# Side-chain swaps in a minibinder against a bacterial DUF2017 family protein

The target was a bacterial DUF2017 family protein, with the sequence: MFIAVRRRDNEDFVLEMSPPLFQFLHLLPDRLREVLDSPDFTSRALQRLFPPAYSDPDRETEYRQLIAGDLLAQRMAKIEAFEQILARGEIAELGARIVVPASQFDATLSFLNDLRVVLAEELEIEDEDWEARLQPNDPRADQILMLHLLGSLEQGLLEATGMVDFEIDPDDVSR

The starting minibinder had the sequence: MSSESKRIFRLFKRFIRFFKLLKKRAPPDDDTKVYIRKINKIVKESKDSRDFEVMDLAMSLVISFLLYIFEKKRKR

A model of the two together, with the target as the first chain:
């Protein structure tokens, strides 16, 4: 099983996964920190993470001065929460297990989604059919796999809540 | 075939596709070649048997290879 997600009676989420996938998750906090600190991604990635509130430039500048620290602090808090979830993880020779408390579910999804948004901007992905256009020699293969792993993790979490139901996917029949 | 089995098989095919792409980004050293040979053997075994436990192992090895590539990039 690539990843198994189930919900406890107390509504916490139990994630069971392979040890390499667990190790992969440990790369994610620093990846998002690099984006939040990087000037090269500020104009596009930050605009996607922090969209403008006003069309008037003077009001937008004033608004950003008032709340910029708070918005950044909120993003950093999500990163730290995810790190603590991983730190309490249990690893064995055949598998790893983490528990996402019910109170941290929304923050965990938001963290994963922030990373997916950033990766999609770096890959310049603009539509849902991008996989069909992949070339055999794509130099971005590692970033693309990373995006798939994040999507699979988010899908598993959403299925465990009952918010989505994917018993059969007829759209993948041709593959 | 169950819906879970179809999902696992689709995921396995995606991992094999990405492994082929990752091999082309791999450094051309002997340690990396040994790593690739080990994964190739398990991938072939997964395709022949269609055993879900072997498919899970193959996918885990592809993730391990991704991590190995990341470590090589950071240490240069």
């Amino acid at each position: 099983m690539f990843i198994a997600v189930r919900r406890r009676d107390n509504e916490d989420f139990v994630l069971e996964m392979s040890p390499p996938l667990f190790q992969f998750l440990h790369l994610l906090p620093d990846r998002l920190r690099e984006v939040l600190d990087s000037p090269d991604f500020t104009s596009r990635a930050l605009q996607r993470l922090f969209p403008p509130a006003y069309s008037d430039p003077d009001r937008e500048t004033e608004y950003r001065q008032l709340i910029a620290g708070d918005l950044l602090a909120q993003r950093m808090a999500k990163i730290e929460a995810f790190e603590q979830i991983l730190a309490r993880g249990e690893i064995a020779e055949l598998g790893a297990r983490i528990v996402v408390p019910a109170s941290q579910f929304d923050a965990t999804l938001s963290f994963l989604n922030d990373l997916r948004v950033v990766l999609a901007e770096e890959l310049e992905i603009e539509d849902e059919d991008w996989e069909a256009r992949l070339q055999p020699n794509d130099p971005r293969a590692d970033q693309i796999l990373m995006l798939h792993l994040l999507g699979s993790l988010e899908q598993g979490l959403l299925e465990a809540t009952g918010m989505v139901d994917f018993e059969i996917d007829p759209d993948d029949v041709s593959r | 075939m169950s819906s879970e089995s179809k999902r696992i098989f689709r995921l396995f095919k995606r991992f094999i596709r990405f492994f082929k792409l990752l091999k082309k980004r791999a450094p051309p050293d002997d340690d990396t070649k040994v790593y690739i040979r080990k994964i190739n053997k398990i991938v072939k075994e997964s395709k022949d048997s269609r055993d879900f436990e072997v498919m899970d192992l193959a996918m885990s090895l592809v993730i391990s290879f991704l991590l190995y590539i990341f470590e090589k990039k950071r240490k240069r």

All structures and binding effects described here were predicted by computation, not measured in a laboratory.

## 1. L67D

The L67D variant was predicted to bind more weakly than the reference, the best design so far and here the starting sequence. The swap put a negative charge in place of a hydrophobic side chain in the binder's third helix. Neither design had a reliable pose, so no contact could be blamed.

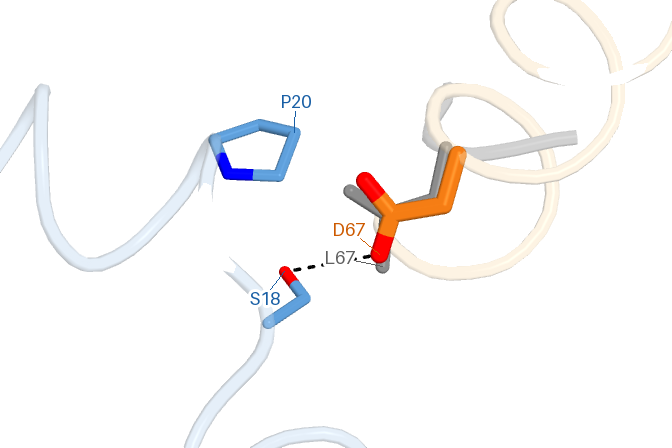
L67D near target S18 and P20, with the old binder laid onto the new pose, the old side chain gray, the new one orange and target residues blue. Only one of the repeated predictions is pictured each time, with dashes for its possible hydrogen bonds; a bond that most other predictions lack is treated as absent in the text.

## 2. L66D

For L66D, the computed verdict was weakened binding. Aspartate is shorter than leucine, costly to bury and less favorable in a helix, but with both poses uncertain, these remained only possible causes.

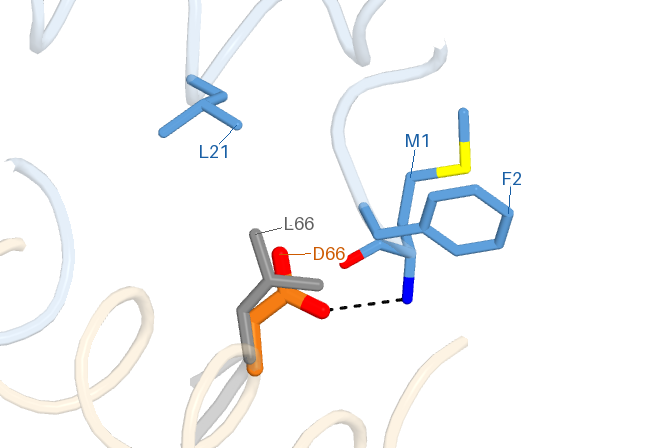
L66D near target M1, F2 and L21, with the old binder laid onto the new pose.

## 3. K24E and L67F

The variant carrying K24E and L67F was likely a looser binder than the reference, according to the prediction. It reversed a charge in the first helix and added aromatic bulk to the third. No dependable pose emerged, and the effects could not be separated.

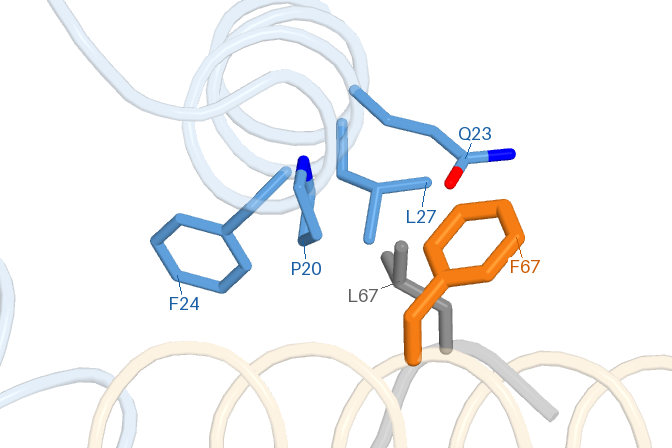
L67F with target P20, Q23, F24 and L27.

## 4. R17Q and L67S

With R17Q and L67S, predicted affinity declined. The first helix lost a positive charge, while the third exchanged leucine for a small polar residue. The binder's placement stayed unresolved, leaving no contacts to interpret.

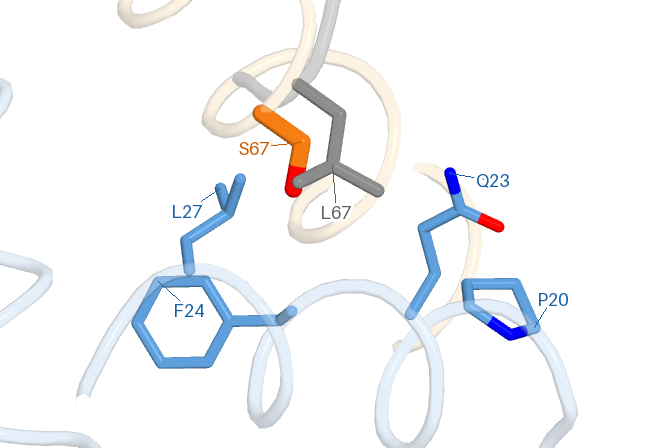
L67S with target P20, Q23, F24 and L27.

## 5. K24Q and L66K

Together, K24Q and L66K weakened the modelled interaction. They removed a lysine from the first helix and introduced one at a hydrophobic position in the third. Without a settled pose, neither swap could be singled out.

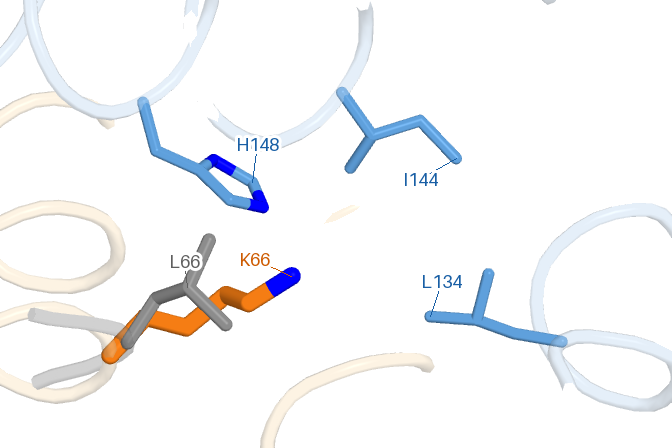
L66K near target L134, I144 and H148, with the old binder laid onto the new pose.

## 6. L22H

Binding of the L22H variant was computed to be weaker than that of the reference. A polar ring replaced an aliphatic side chain in the first helix, but the structures were too uncertain to show why this mattered.

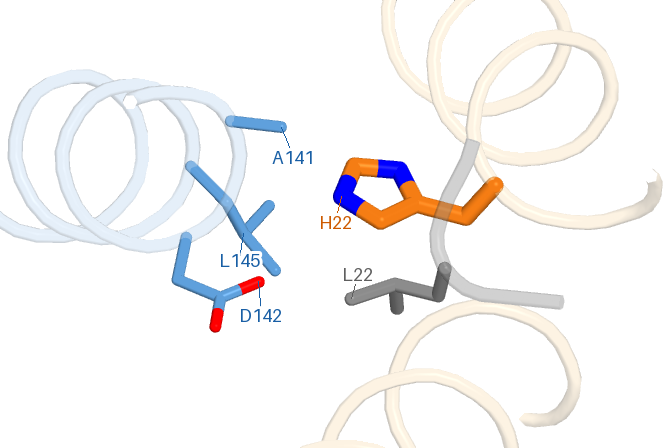
L22H with target A141, D142 and L145.

## 7. F15H and L67R

The prediction for F15H with L67R was reduced binding. Both swaps made hydrophobic positions polar, which could have cost packing within the binder or against the target. No trustworthy pose was available to test either idea.

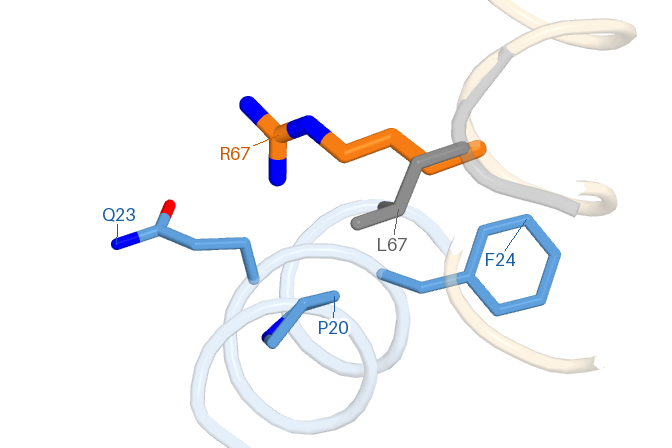
L67R near target P20, Q23 and F24, with the old binder laid onto the new pose.

## 8. F15M and L66E

The variant with F15M and L66E was expected to hold the target more loosely. Methionine kept position 15 hydrophobic, though without a ring, and glutamate charged position 66. The docking remained ambiguous and the loss unexplained.

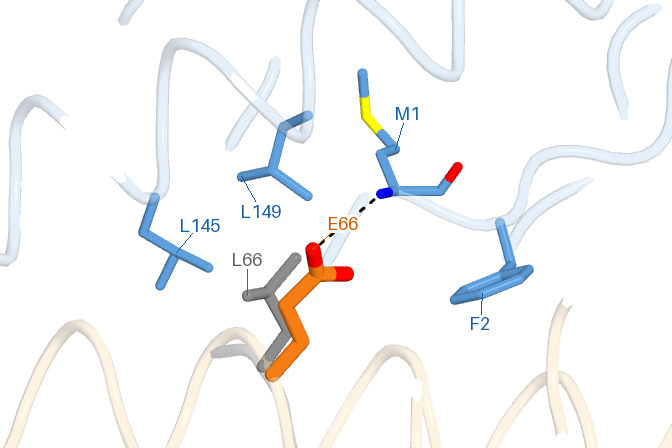
L66E near target M1, F2, L145 and L149, with the old binder laid onto the new pose.

## 9. K13F and I63N

For the K13F and I63N variant, computed affinity fell. The first helix gained an aromatic residue and the third lost a branched hydrophobic one. Again the binder could not be placed reliably, so the starting sequence remained the reference.

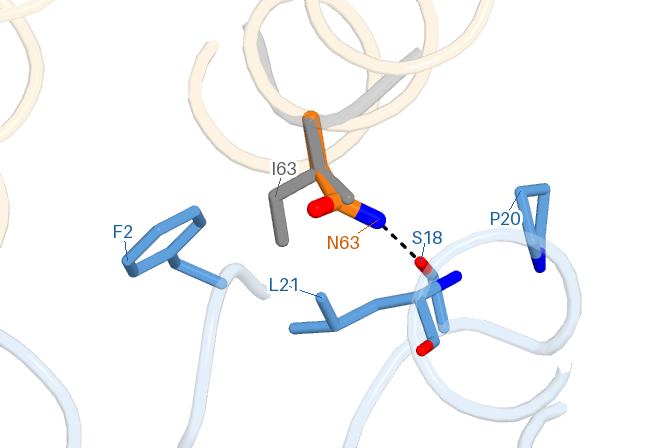
I63N near target F2, S18, P20 and L21, with the old binder laid onto the new pose.

## 10. L21M

L21M greatly strengthened the predicted interaction. A well-defined pose now appeared, with the binder's M21, in the first helix, resting against target P136 in a loop and A141 in the following helix. Methionine is longer and more flexible than leucine, and may have fitted this nonpolar junction better. The variant became the reference.

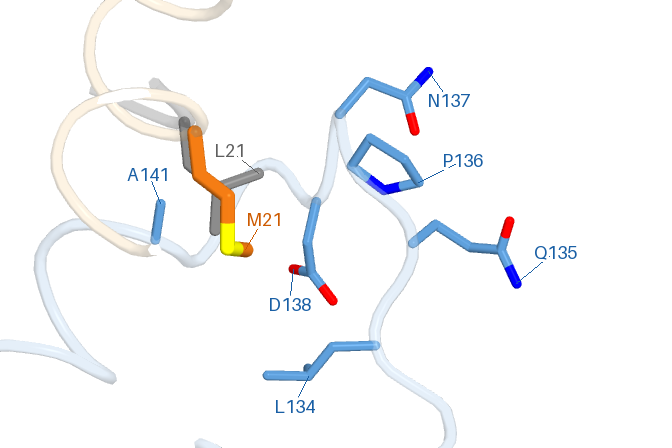
L21M with target L134, Q135, P136, N137, D138 and A141.

## 11. F18P

The F18P variant was predicted to bind far more weakly than the reference. The binder's F18, in the first helix, had lain against target I144 and L145, whereas the proline variant had no reliable pose. Proline removes the aromatic ring and can bend a helix, which this particular design may have been unable to accommodate.

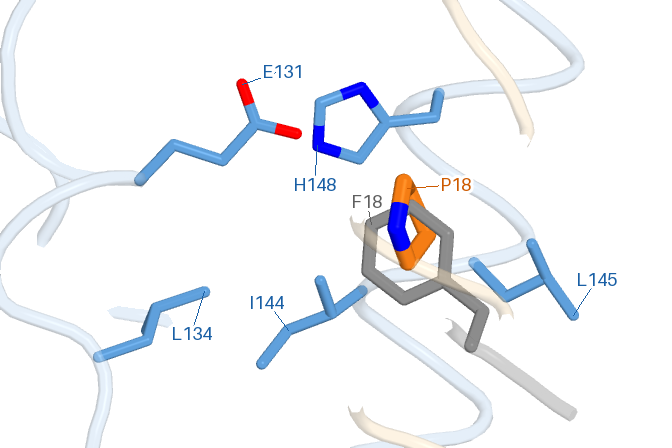
F18P with target E131, L134, I144, L145 and H148.

## 12. I63V and F70Y

For I63V with F70Y, the computed verdict was improved binding. In the third helix, the smaller V63 kept isoleucine's contacts with target F2, P20 and L149 but no longer reached target L21. Y70, which added a hydroxyl to the ring, stayed against target L27 and exchanged target D142 for M146.

Elsewhere, binder L66 also met target M146, and binder D56 lost a hydrogen bond to the backbone of target M1 while gaining contact with F2. The helix may have seated slightly differently, though neither swap could be credited alone. Both were carried forward.

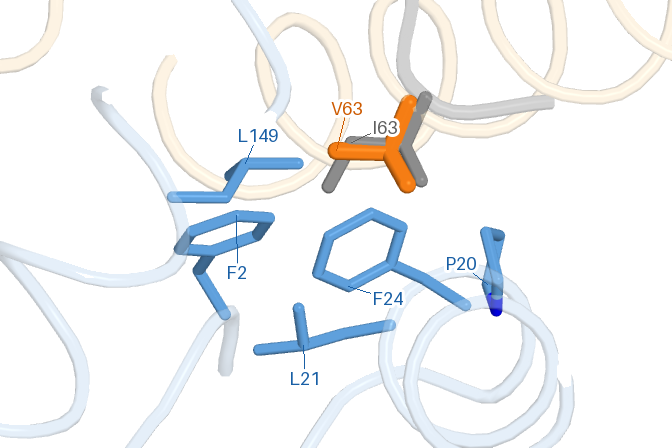
I63V with target F2, P20, L21, F24 and L149.

## 13. L67W

L67W was modelled as a looser binder than the reference. The binder's L67 had touched target P20, Q23, F24 and L27, while tryptophan retained only Q23 and L27. Binder L66 and Y70 also lost target M146.

In the first helix, R7 gained contact with target Q155, L11 met target S152, and R17 formed a salt bridge with target E131, but these gains apparently did not compensate. The site seemed to suit leucine's shape, consistent with the earlier losses in variants that replaced it.

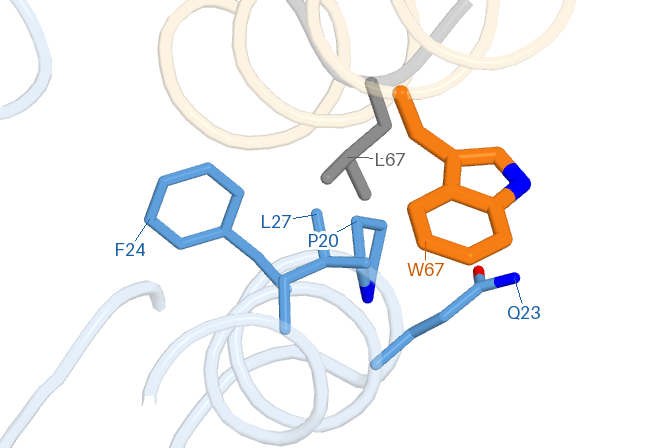
L67W with target P20, Q23, F24 and L27.

## 14. V63A and Y70F

With V63A and Y70F, predicted affinity dropped sharply. Binder V63 had contacted target F2, P20 and L149, and Y70 had contacted target L27 and M146, but the variant had no dependable pose. Phenylalanine at 70 had been compatible with a defined pose in variant 10, so alanine may have been too small for the hydrophobic patch, although it was not tested alone.

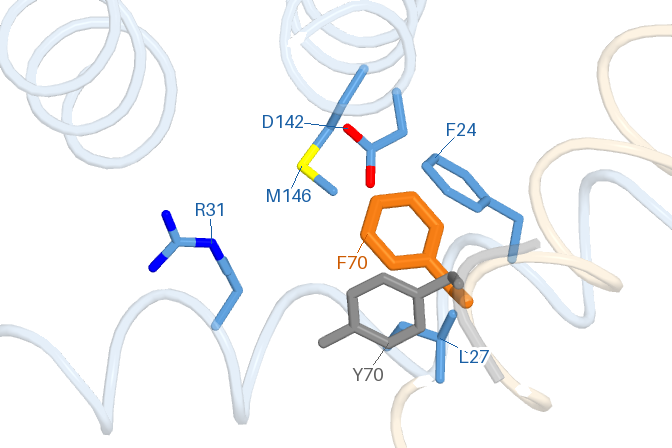
Y70F with target F24, L27, R31, D142 and M146.

## 15. F18P

F18P, now made alongside V63 and Y70, strengthened the modelled interaction. Proline kept phenylalanine's contacts with target I144 and L145 but lost H148. Binder R7 gained contacts with target S152, Q155 and G156. Meanwhile, binder R14 lost its hydrogen bond to target H148, L22 left target D142, and K24 left target N137.

The contacts did not explain the reversal from variant 11. Possibly the altered third helix held the binder well enough for the first to shift usefully. The swap was retained in the new reference.

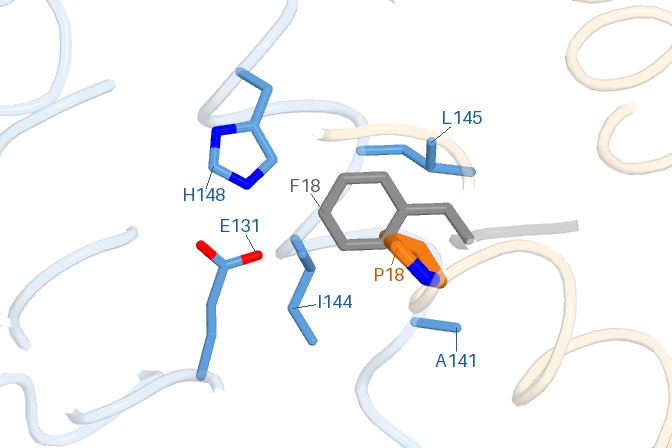
F18P with target E131, A141, I144, L145 and H148.

## 16. L66F

Binding of the L66F variant was computed to be much weaker than that of the reference. The binder's L66 had sat against target F24 and D142, and with phenylalanine the pose became uncertain. Since variants with charged residues here had also fared worse, the position probably required both leucine's size and its nonpolar character.

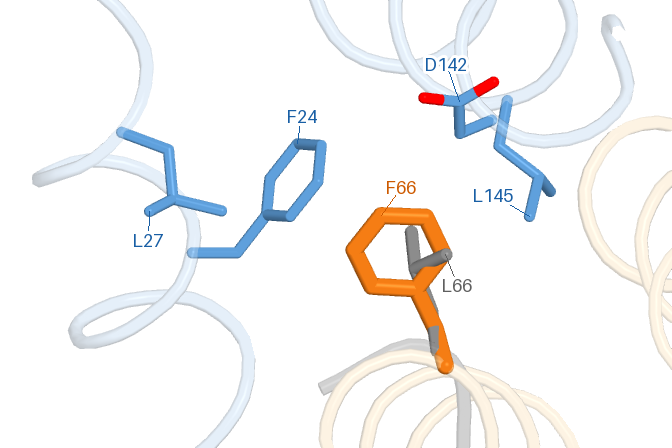
L66F near target F24, L27, D142 and L145, with the variant laid onto the earlier design's pose.

## 17. S60H

The prediction for S60H was a large loss of binding. The binder's S60, in the third helix, had formed a hydrogen bond with target S18, while the histidine variant could not be placed reliably. The larger ring may have been unable to make that bond in the space available.

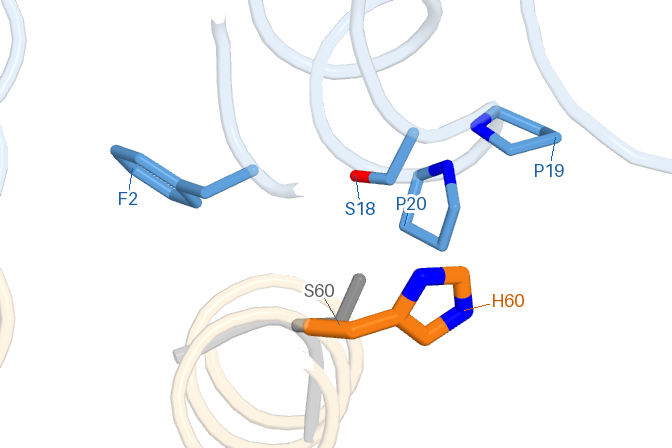
S60H with target F2, S18, P19 and P20.

## 18. K24I and R25N

The variant with K24I and R25N was expected to bind far more loosely. Binder K24 and R25 had lain against target P136 and P139, respectively, and no clear pose survived their replacement. Both swaps shortened a side chain and removed a positive charge near an acidic target loop, so lost reach or attraction could have contributed. Their shares were unknown.

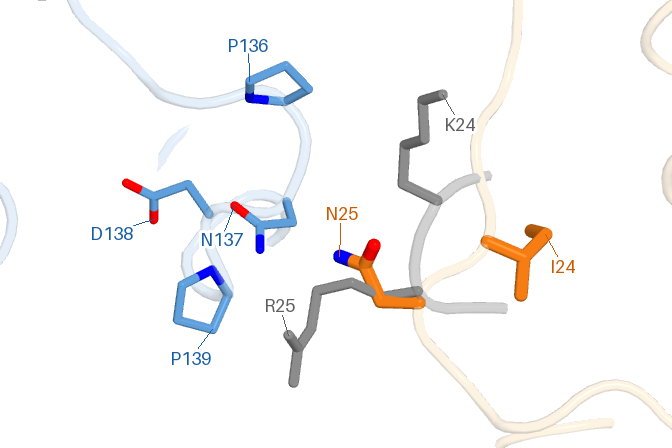
R25N and K24I near target P136, N137, D138 and P139, with the variant laid onto the earlier design's pose.

## The final design and the target's preferences

The best design was variant 15, which carried F18P, L21M, I63V and F70Y, had a well-defined interface and was predicted to bind far better than the start.

Its sequence was: MSSESKRIFRLFKRFIRPFKMLKKRAPPDDDTKVYIRKINKIVKESKDSRDFEVMDLAMSLVVSFLLYIYEKKRKR

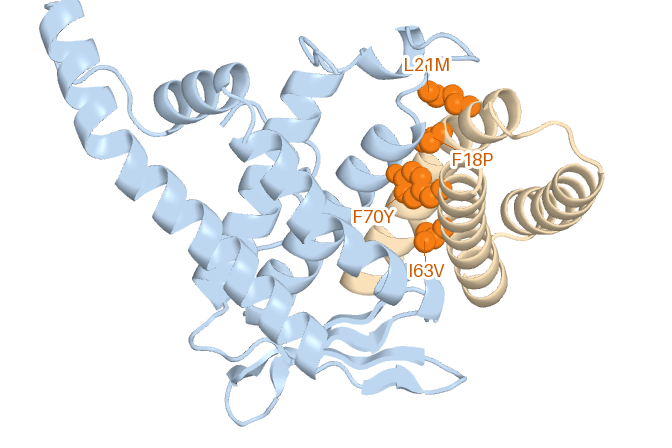
The final complex, with the target pale blue, the binder pale orange and side chains that differ from the start as orange spheres.

In the binder's first helix, the predictions favored flexible, nonpolar methionine at 21, finally nestled against target L134, D138, A141 and I144. Hydrophobic L11 and F15 covered target F2 and L149, and long, basic K24 and R25 met the loop prolines. Binder R7 formed a salt bridge with target E159, and R14 with target D169 and D171, though neither arginine was varied. Proline at 18, against target I144 and L145, was favored only once V63 and Y70 were present.

In the third helix, the predictions favored medium-sized aliphatic residues, V63, L66 and L67, against the target surface formed by F2, P20 and F24. Polar groups suited its edges, with a small serine at 60 hydrogen-bonding to target S18, and tyrosine at 70 touching target L27 and finally hydrogen-bonding to D142. The computed outcomes argued against charge or aromatic bulk at 66 and 67, histidine at 22 or 60, and, less certainly, alanine at 63 or shorter neutral residues at 24 and 25.